# Substitutions in a minibinder against an integrase SAM-like domain

The target was the integrase SAM-like N-terminal domain-containing protein from Acidobacteriota.

Target sequence: MPGQKLVEYLMPFLLHLAASGLTKKTIQKRVDNVWVLRAEIIRKFQETPRLRKKSVTEIINALLENDGPLLYHSDSEEQQRSFESTCRKLRRHLTDSSARPESTH

Starting 87-residue binder: NRERLEREIREDRRRLRRLRRRYRRLRREMRAVEREMDEAGARGNWDYFFFFFDELLPLLFPLVFVVYDYYSTLRRIRRRRERIRRM

A model of the two together, with the target as the first chain:
């Protein structure tokens, strides 16, 4: 189920940020960067309709492979670095979750 | 002084209950959107899939900050209990 898979991918990372002790401003910035990643997913589907046969998991992993895409409206190197940092953290979070033994949850 | 700290802890526990209710409400709404996304994806209707994906944003941001507020409130309760214990 693509919608459930998407939430399964994003929610644990977002909740991790919320519980992390980071400032509200930092959490807001990271959440904003996740939403920018969402926009890039949509653009990718529009550019390459063949991706519609792939799972949401495969698409997200491909986008995160190089620390995220270049932003199509990049106004500053700082915005690009912040976005890439969030993408690295998300990828690391997803990798750590998949490397754990199977859970009976 | 002790009485004040204990009153503040009681207030924070009520806040935790309100935050739990808000979390459950937001999560129910998100699950409804997730089901619509799954139905659109199963039909191959990717326009509706991404329309519902955009509907998650107004739910996700409040949910993240409800969880943030919940853990901030828990930490405050712990600090006040520690202070009472040292009295």
């Amino acid at each position: 189920m693509p919608g459930q898979k998407l939430v399964e991918y994003l929610m644990p990372f977002l909740l991790h940020l919320a519980a992390s002790g980071l400032t509200k401003k930092t959490i807001q910035k990271r959440v904003d960067n996740v939403w920018v990643l969402r926009a890039e997913i949509i653009r990718k589907f529009q550019e390459t309709p063949r991706l519609r046969k792939k799972s949401v998991t495969e698409i997200i992993n491909a986008l995160l492979e190089n620390d995220g895409p270049l932003l199509y409206h990049s106004d500053s190197e700082e915005q690009q670095r912040s976005f890439e940092s969030t993408c690295r953290k998300l990828r690391r979070h997803l990798t750590d979750s998949s490397a754990r033994p199977e859970s009976t949850h | 002084n002790r009485e004040r700290l204990e009153r503040e802890i009681r207030e924070d526990r009520r806040r935790l209950r309100r935050l739990r209710r808000r979390y459950r409400r937001l999560r129910r709404e998100m699950r409804a959107v997730e089901r619509e996304m799954d139905e659109a994806g199963a039909r191959g209707n990717w326009d509706y899939f991404f329309f519902f994906f955009d509907e998650l944003l107004p739910l996700l941001f409040p949910l993240v900050f409800v969880v943030y507020d919940y853990y901030s409130t828990l930490r405050r309760i712990r600090r006040r209990r520690e202070r009472i214990r040292r009295m």

All structures and binding effects here came from computation, not measurement.

## Step 1: Trp46Tyr/Tyr68Arg

For the Trp46Tyr/Tyr68Arg variant, binding to the target probably deteriorated. In the starting design, the first template, binder Trp46 lay against target Arg52, and binder Tyr68 against target Lys24 and Ile27. An arginine near that lysine might be repelled, but the variant could not be placed reliably.

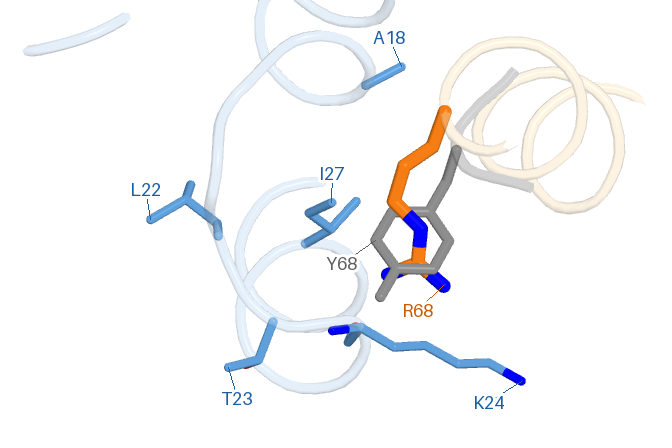
Tyr68Arg near target Lys24 and Ile27, with the old side chain gray, the new one orange and target residues blue. Dashes in these pictures mark polar contacts in a single prediction; some don't hold up in repeat predictions, and the text doesn't count them.

## Step 2: Asp38Tyr/Asp54Gln

According to the structural model, Asp38Tyr/Asp54Gln decreased binding. Binder Asp38 had hydrogen-bonded to the backbone of target Gly3 and Gln4, while binder Asp54 formed a salt bridge with target Arg38. Losing either acid could have mattered, though no dependable complex emerged.

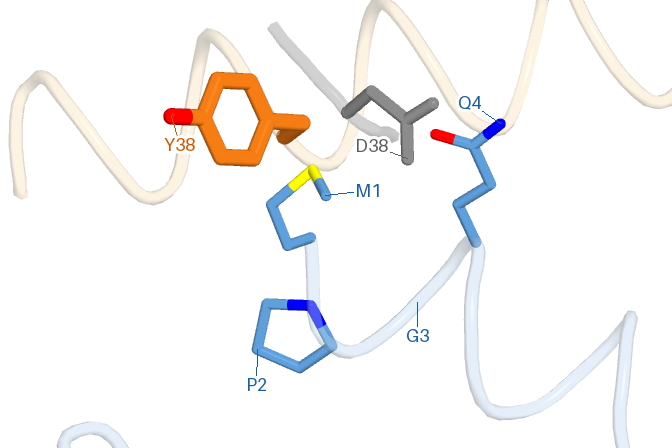
Asp38Tyr beside target Met1, Pro2, Gly3 and Gln4.

## Step 3: Leu56Lys/Arg75Ala

The Leu56Lys/Arg75Ala variant looked like a worse binder than the template in the prediction. Binder Leu56 had only grazed target Val7, and binder Arg75 target Ala19. Such marginal contacts did not explain the result, and the variant's placement was uncertain.

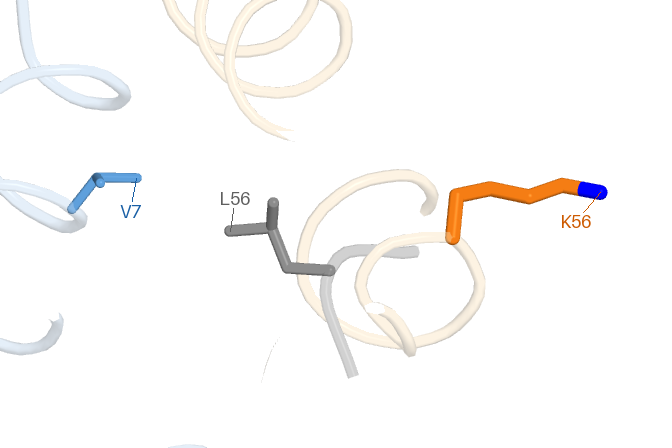
Leu56Lys near target Val7, with the variant laid onto the template's pose.

## Step 4: Val64Tyr

For Val64Tyr, predicted binding deteriorated. Binder Val64, on helix 2, had rested against target Val31. A tyrosine was perhaps too bulky there, although the model settled on no convincing arrangement.

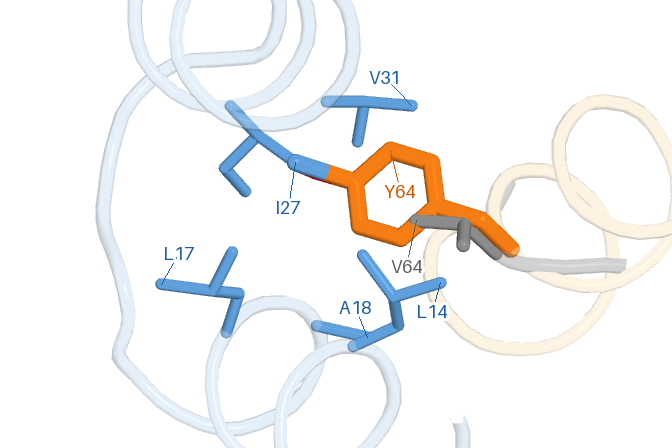
Val64Tyr among target Leu14, Ile27 and Val31.

## Step 5: Glu34Gln/Leu63Val

According to the model, Glu34Gln/Leu63Val left binding essentially unaffected, and the template was retained. Binder Gln34 kept the glutamate's contact with target Val7 and added target Gln4. The shorter binder Val63 still reached target Met11, so both conservative substitutions preserved the existing packing.

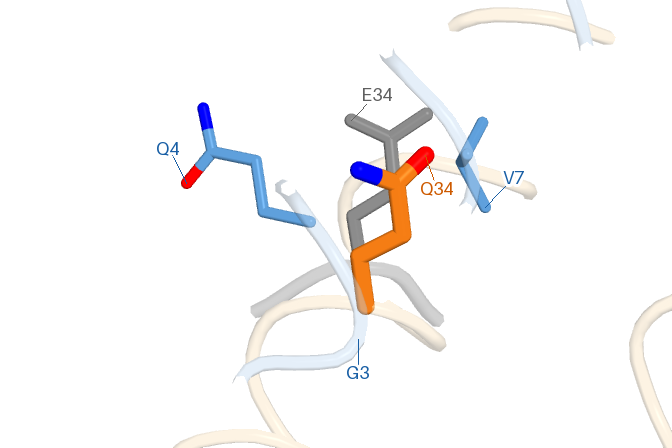
Glu34Gln beside target Gly3, Gln4 and Val7.

## Step 6: Leu56His/Leu57Trp

The Leu56His/Leu57Trp variant looked like a better binder in the model and became the template. Binder His56 settled against target Val7, which the leucine had only brushed. Binder Trp57 kept target Trp35 and extended to target Val31, a contact that binder Val64 lost. Both rings plausibly covered more nonpolar surface, but their contributions were not separated.

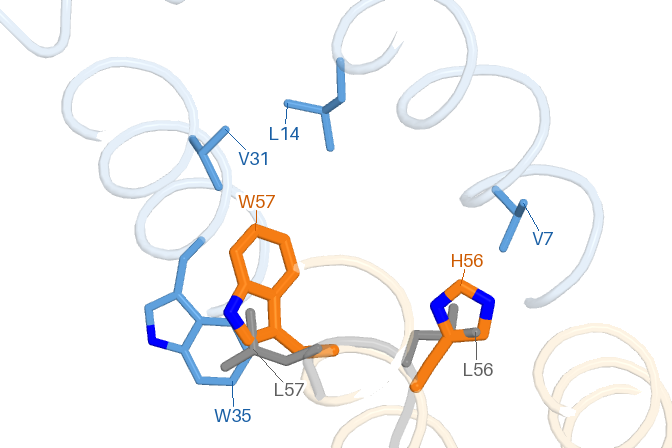
Leu57Trp and Leu56His with target Val7, Leu14, Val31 and Trp35.

## Step 7: Phe50Trp/Val67Thr

For Phe50Trp/Val67Thr, predicted binding deteriorated. Binder Trp50 stayed on target Ile42 and exchanged target Gln46 for Phe45. Binder Thr67 kept the valine's partners, target Leu15 and Ala18, while binder Tyr68 lost Ala18. A hydroxyl may have suited this nonpolar patch poorly, though either substitution could have been responsible.

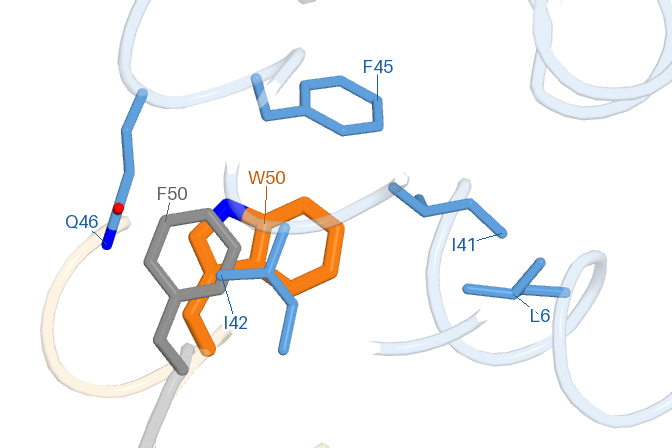
Phe50Trp near target Ile42, Phe45 and Gln46.

## Step 8: Tyr23Phe/Phe49Thr

According to the model, Tyr23Phe/Phe49Thr left binding about the same, and neither substitution was kept. Binder position 23 lost its faint touch on target Leu15. Binder Thr49 held target Gly3 but released Pro2, which binder Trp46 picked up. Gains and losses elsewhere apparently balanced.

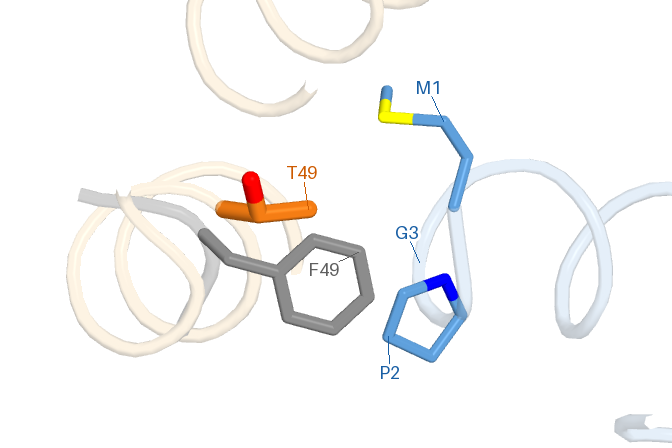
Phe49Thr beside target Met1, Pro2 and Gly3.

## Step 9: Arg43Ala/Trp57Phe/Pro58Met

The Arg43Ala/Trp57Phe/Pro58Met variant was predicted to bind better than the template and replaced it. Binder Phe57 gave up target Val31 but met target Leu14, Val34 and Arg38 alongside Trp35. Binder Met58 also reached that tryptophan, whereas the proline had made no lasting contact, and removing a proline may have steadied helix 2. Binder position 43 stayed off the interface. No single substitution could be credited.

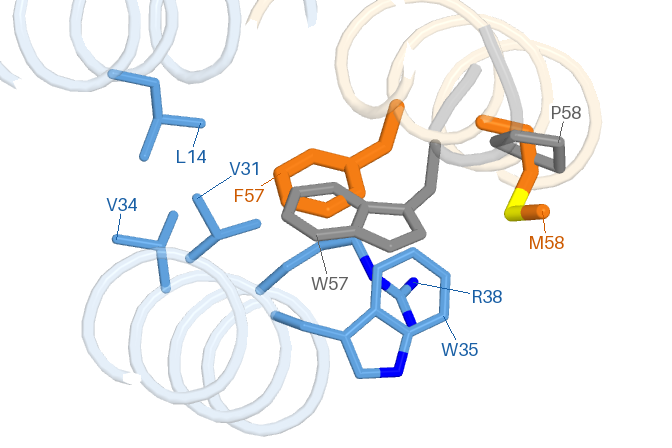
Trp57Phe and Pro58Met around target Leu14, Val34, Trp35 and Arg38.

## Step 10: Phe53Gly/Asp54Asn

For Phe53Gly/Asp54Asn, binding probably persisted unchanged, so the template stayed. Binder Phe53 had lain against target Val7, Arg38 and Ile42; the glycine offered a backbone hydrogen bond to that arginine instead. Binder Asn54 replaced the salt bridge to the same arginine with a hydrogen bond. Neither the ring nor the charge seemed indispensable.

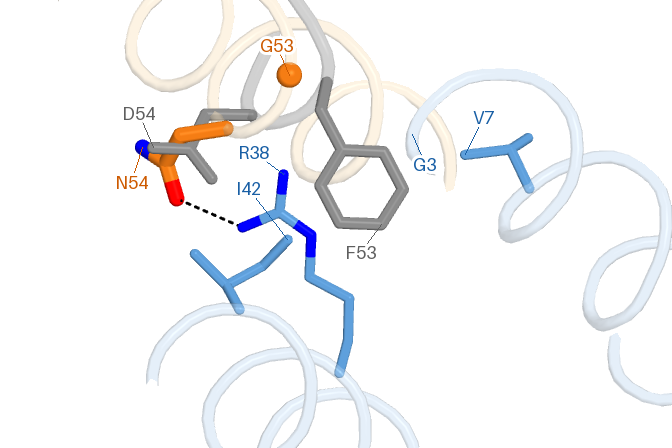
Phe53Gly and Asp54Asn near target Val7, Arg38 and Ile42.

## Step 11: Arg20Trp/Phe57Tyr

According to the model, Arg20Trp/Phe57Tyr decreased binding. Binder position 20 had no stable target contact in either form. Binder Tyr57 kept only target Trp35, and binder Met58 lost its hold on that residue. The added hydroxyl may have fitted badly on this largely nonpolar surface, although it was not tested alone.

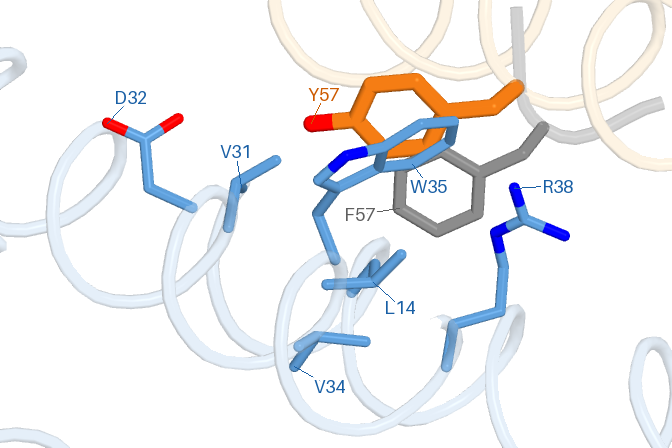
Phe57Tyr among target Leu14, Val34, Trp35 and Arg38.

## Step 12: Phe53Asp

The Phe53Asp variant looked like a better binder in the prediction and became the template. Binder Asp53 traded the ring's packing for a salt bridge with target Arg38. On binder helix 1, Glu34 and Met37 gained contact with target Lys5, and Asp38 formed a salt bridge to it. This lone substitution suggested that charge pairing served better here than bulk, perhaps partly through those indirect gains.

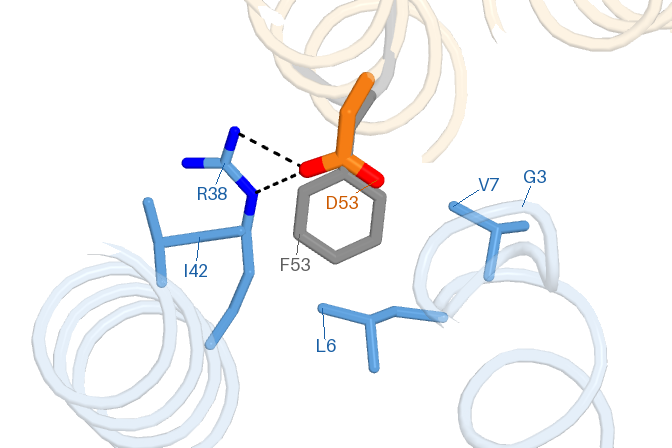
Phe53Asp near target Val7, Arg38 and Ile42.

## Step 13: Met37Trp

For Met37Trp, predicted binding deteriorated. Binder Trp37 lay against target Gly3 and Val7, whereas the methionine had touched target Lys5. Binder Glu34, Asp38 and His56 all lost that lysine too, suggesting that the bulky ring disrupted the arrangement around it, salt bridge included.

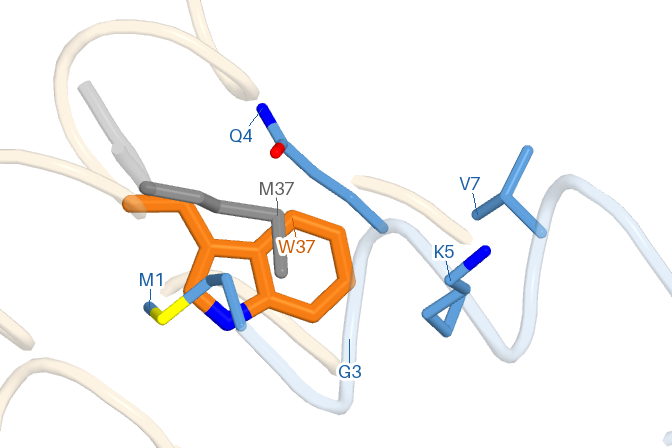
Met37Trp beside target Gly3, Lys5 and Val7.

## Step 14: Phe61Tyr

According to the model, Phe61Tyr left binding about the same, and it was not adopted. Binder Tyr61 kept the packing on target Val31 and Trp35 and added a hydrogen bond to target Gln28. That bond may merely have replaced bonds to water.

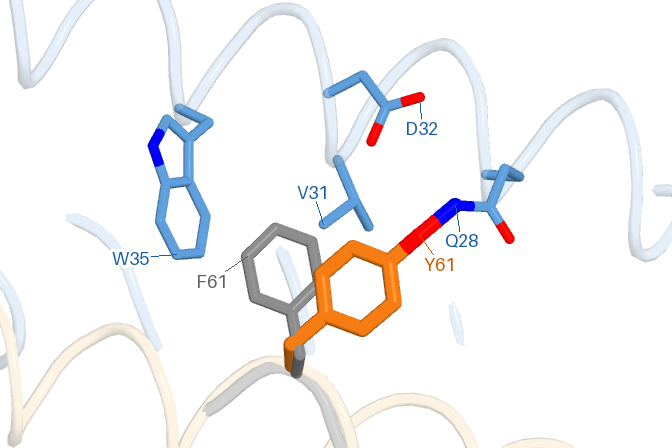
Phe61Tyr with target Gln28, Val31 and Trp35.

## Step 15: Leu60Phe/Phe61Tyr/Leu63Arg

The Leu60Phe/Phe61Tyr/Leu63Arg variant looked like a worse binder than the template in the model. Binder Phe60 left target Val7 and reached target Val31 and Trp35, while binder Tyr61 lost Trp35. Binder Arg63 leaned on target Met11, which the leucine had only skimmed. The binder shifted, and helix 1 lost target Lys5. Since Tyr61 alone had been tolerated, suspicion fell on the other substitutions or the combination.

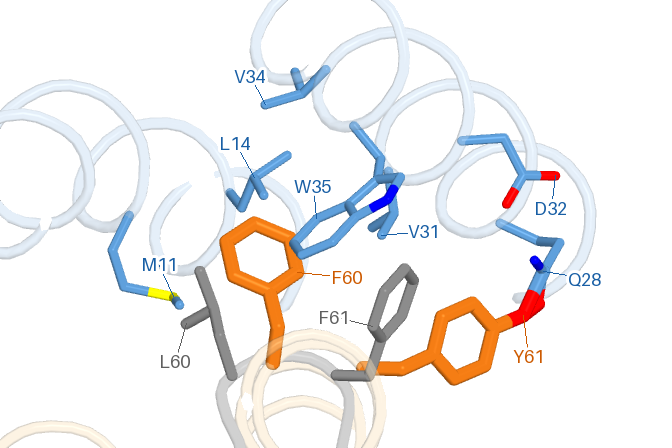
Leu60Phe and Phe61Tyr near target Met11, Leu14, Val31 and Trp35.

## Step 16: Asp54Glu/Phe57Met

For Asp54Glu/Phe57Met, binding probably deteriorated. Binder Glu54 failed to maintain the salt bridge with target Arg38 despite keeping the charge. Binder Met57 retained target Trp35 and Arg38 but lost Val7, Leu10 and Val34, perhaps because a flexible chain filled the space less well than a ring. Helix 1 again lost target Lys5.

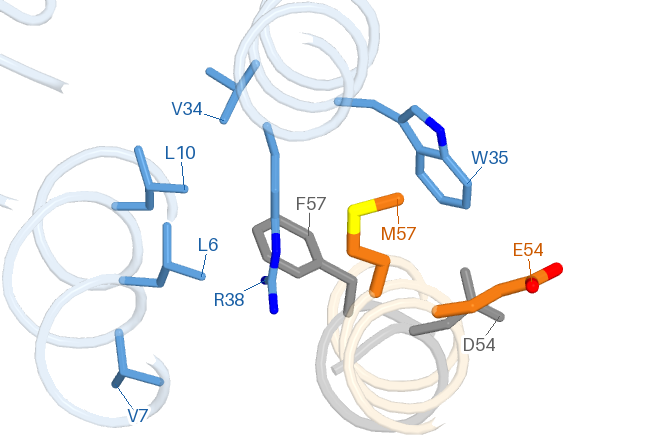
Asp54Glu and Phe57Met near target Val7, Leu10, Val34, Trp35 and Arg38.

## Step 17: Asp54Asn/Phe57Trp

According to the model, Asp54Asn/Phe57Trp increased binding, and the variant became the template. Binder Trp57 kept the phenylalanine's partners and added target Leu14, which binder Val64 lost. Binder Asn54 only brushed target Arg38, but binder Asp53 still paired with it. Binder Arg75 gained a hydrogen bond to the backbone of target Ala19. Tryptophan had given way to phenylalanine in step 9, so the preferred ring may have depended on its neighbors.

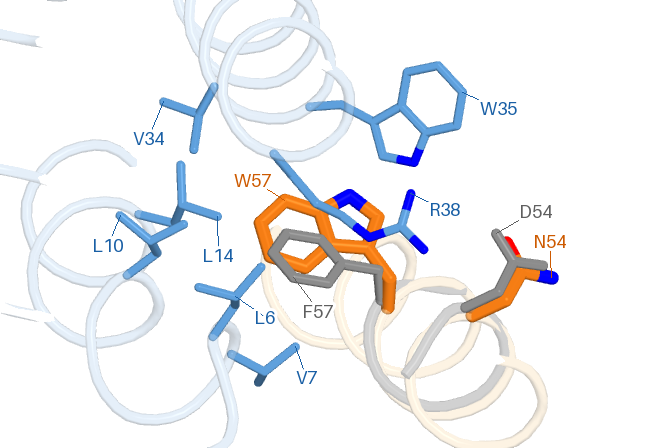
Phe57Trp and Asp54Asn among target Leu10, Leu14, Val34, Trp35 and Arg38.

## The resulting design

The best design carried Arg43Ala/Phe53Asp/Asp54Asn/Leu56His/Leu57Trp/Pro58Met. It was predicted to bind far better than the start, with a confidently modelled interface.

Final sequence: NRERLEREIREDRRRLRRLRRRYRRLRREMRAVEREMDEAGAAGNWDYFFFFDNEHWMLLFPLVFVVYDYYSTLRRIRRRRERIRRM

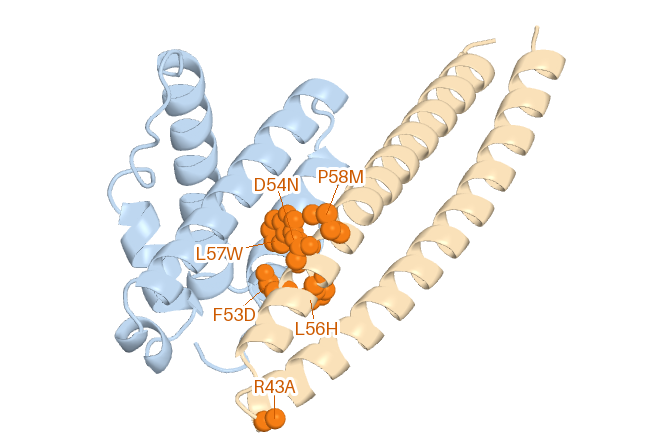
The final complex, with the target pale blue, the binder pale orange and side chains differing from the start as orange spheres.

## What the predictions favored against this target

The predictions favored a nonpolar core on binder helix 2. Position 57 did best with tryptophan or phenylalanine, facing target Val7, Leu10, Leu14, Val34 and Trp35. Binder His56, Leu60 and an aromatic residue at 61 flanked it. Farther along, binder Phe65, Val67, Tyr68 and Tyr71 covered target Leu15, Ala18, Ala19, Lys24 and Ile27.

Beside that core, the predictions favored aspartates at binder positions 53 and 38, paired with target Arg38 and Lys5 respectively. With Asp53 present, position 54 could be a neutral asparagine.

The clearest substitutions to avoid were tryptophan at binder position 37 and tyrosine at 64, each unfavorable alone. Tyrosine or methionine at 57, longer side chains at 54, phenylalanine at 60, threonine at 67 and arginine at 68 appeared only in unfavorable combinations, so the evidence against each was weaker. Once the contacts with target Lys5 had formed, every variant that lost them was predicted to bind less well.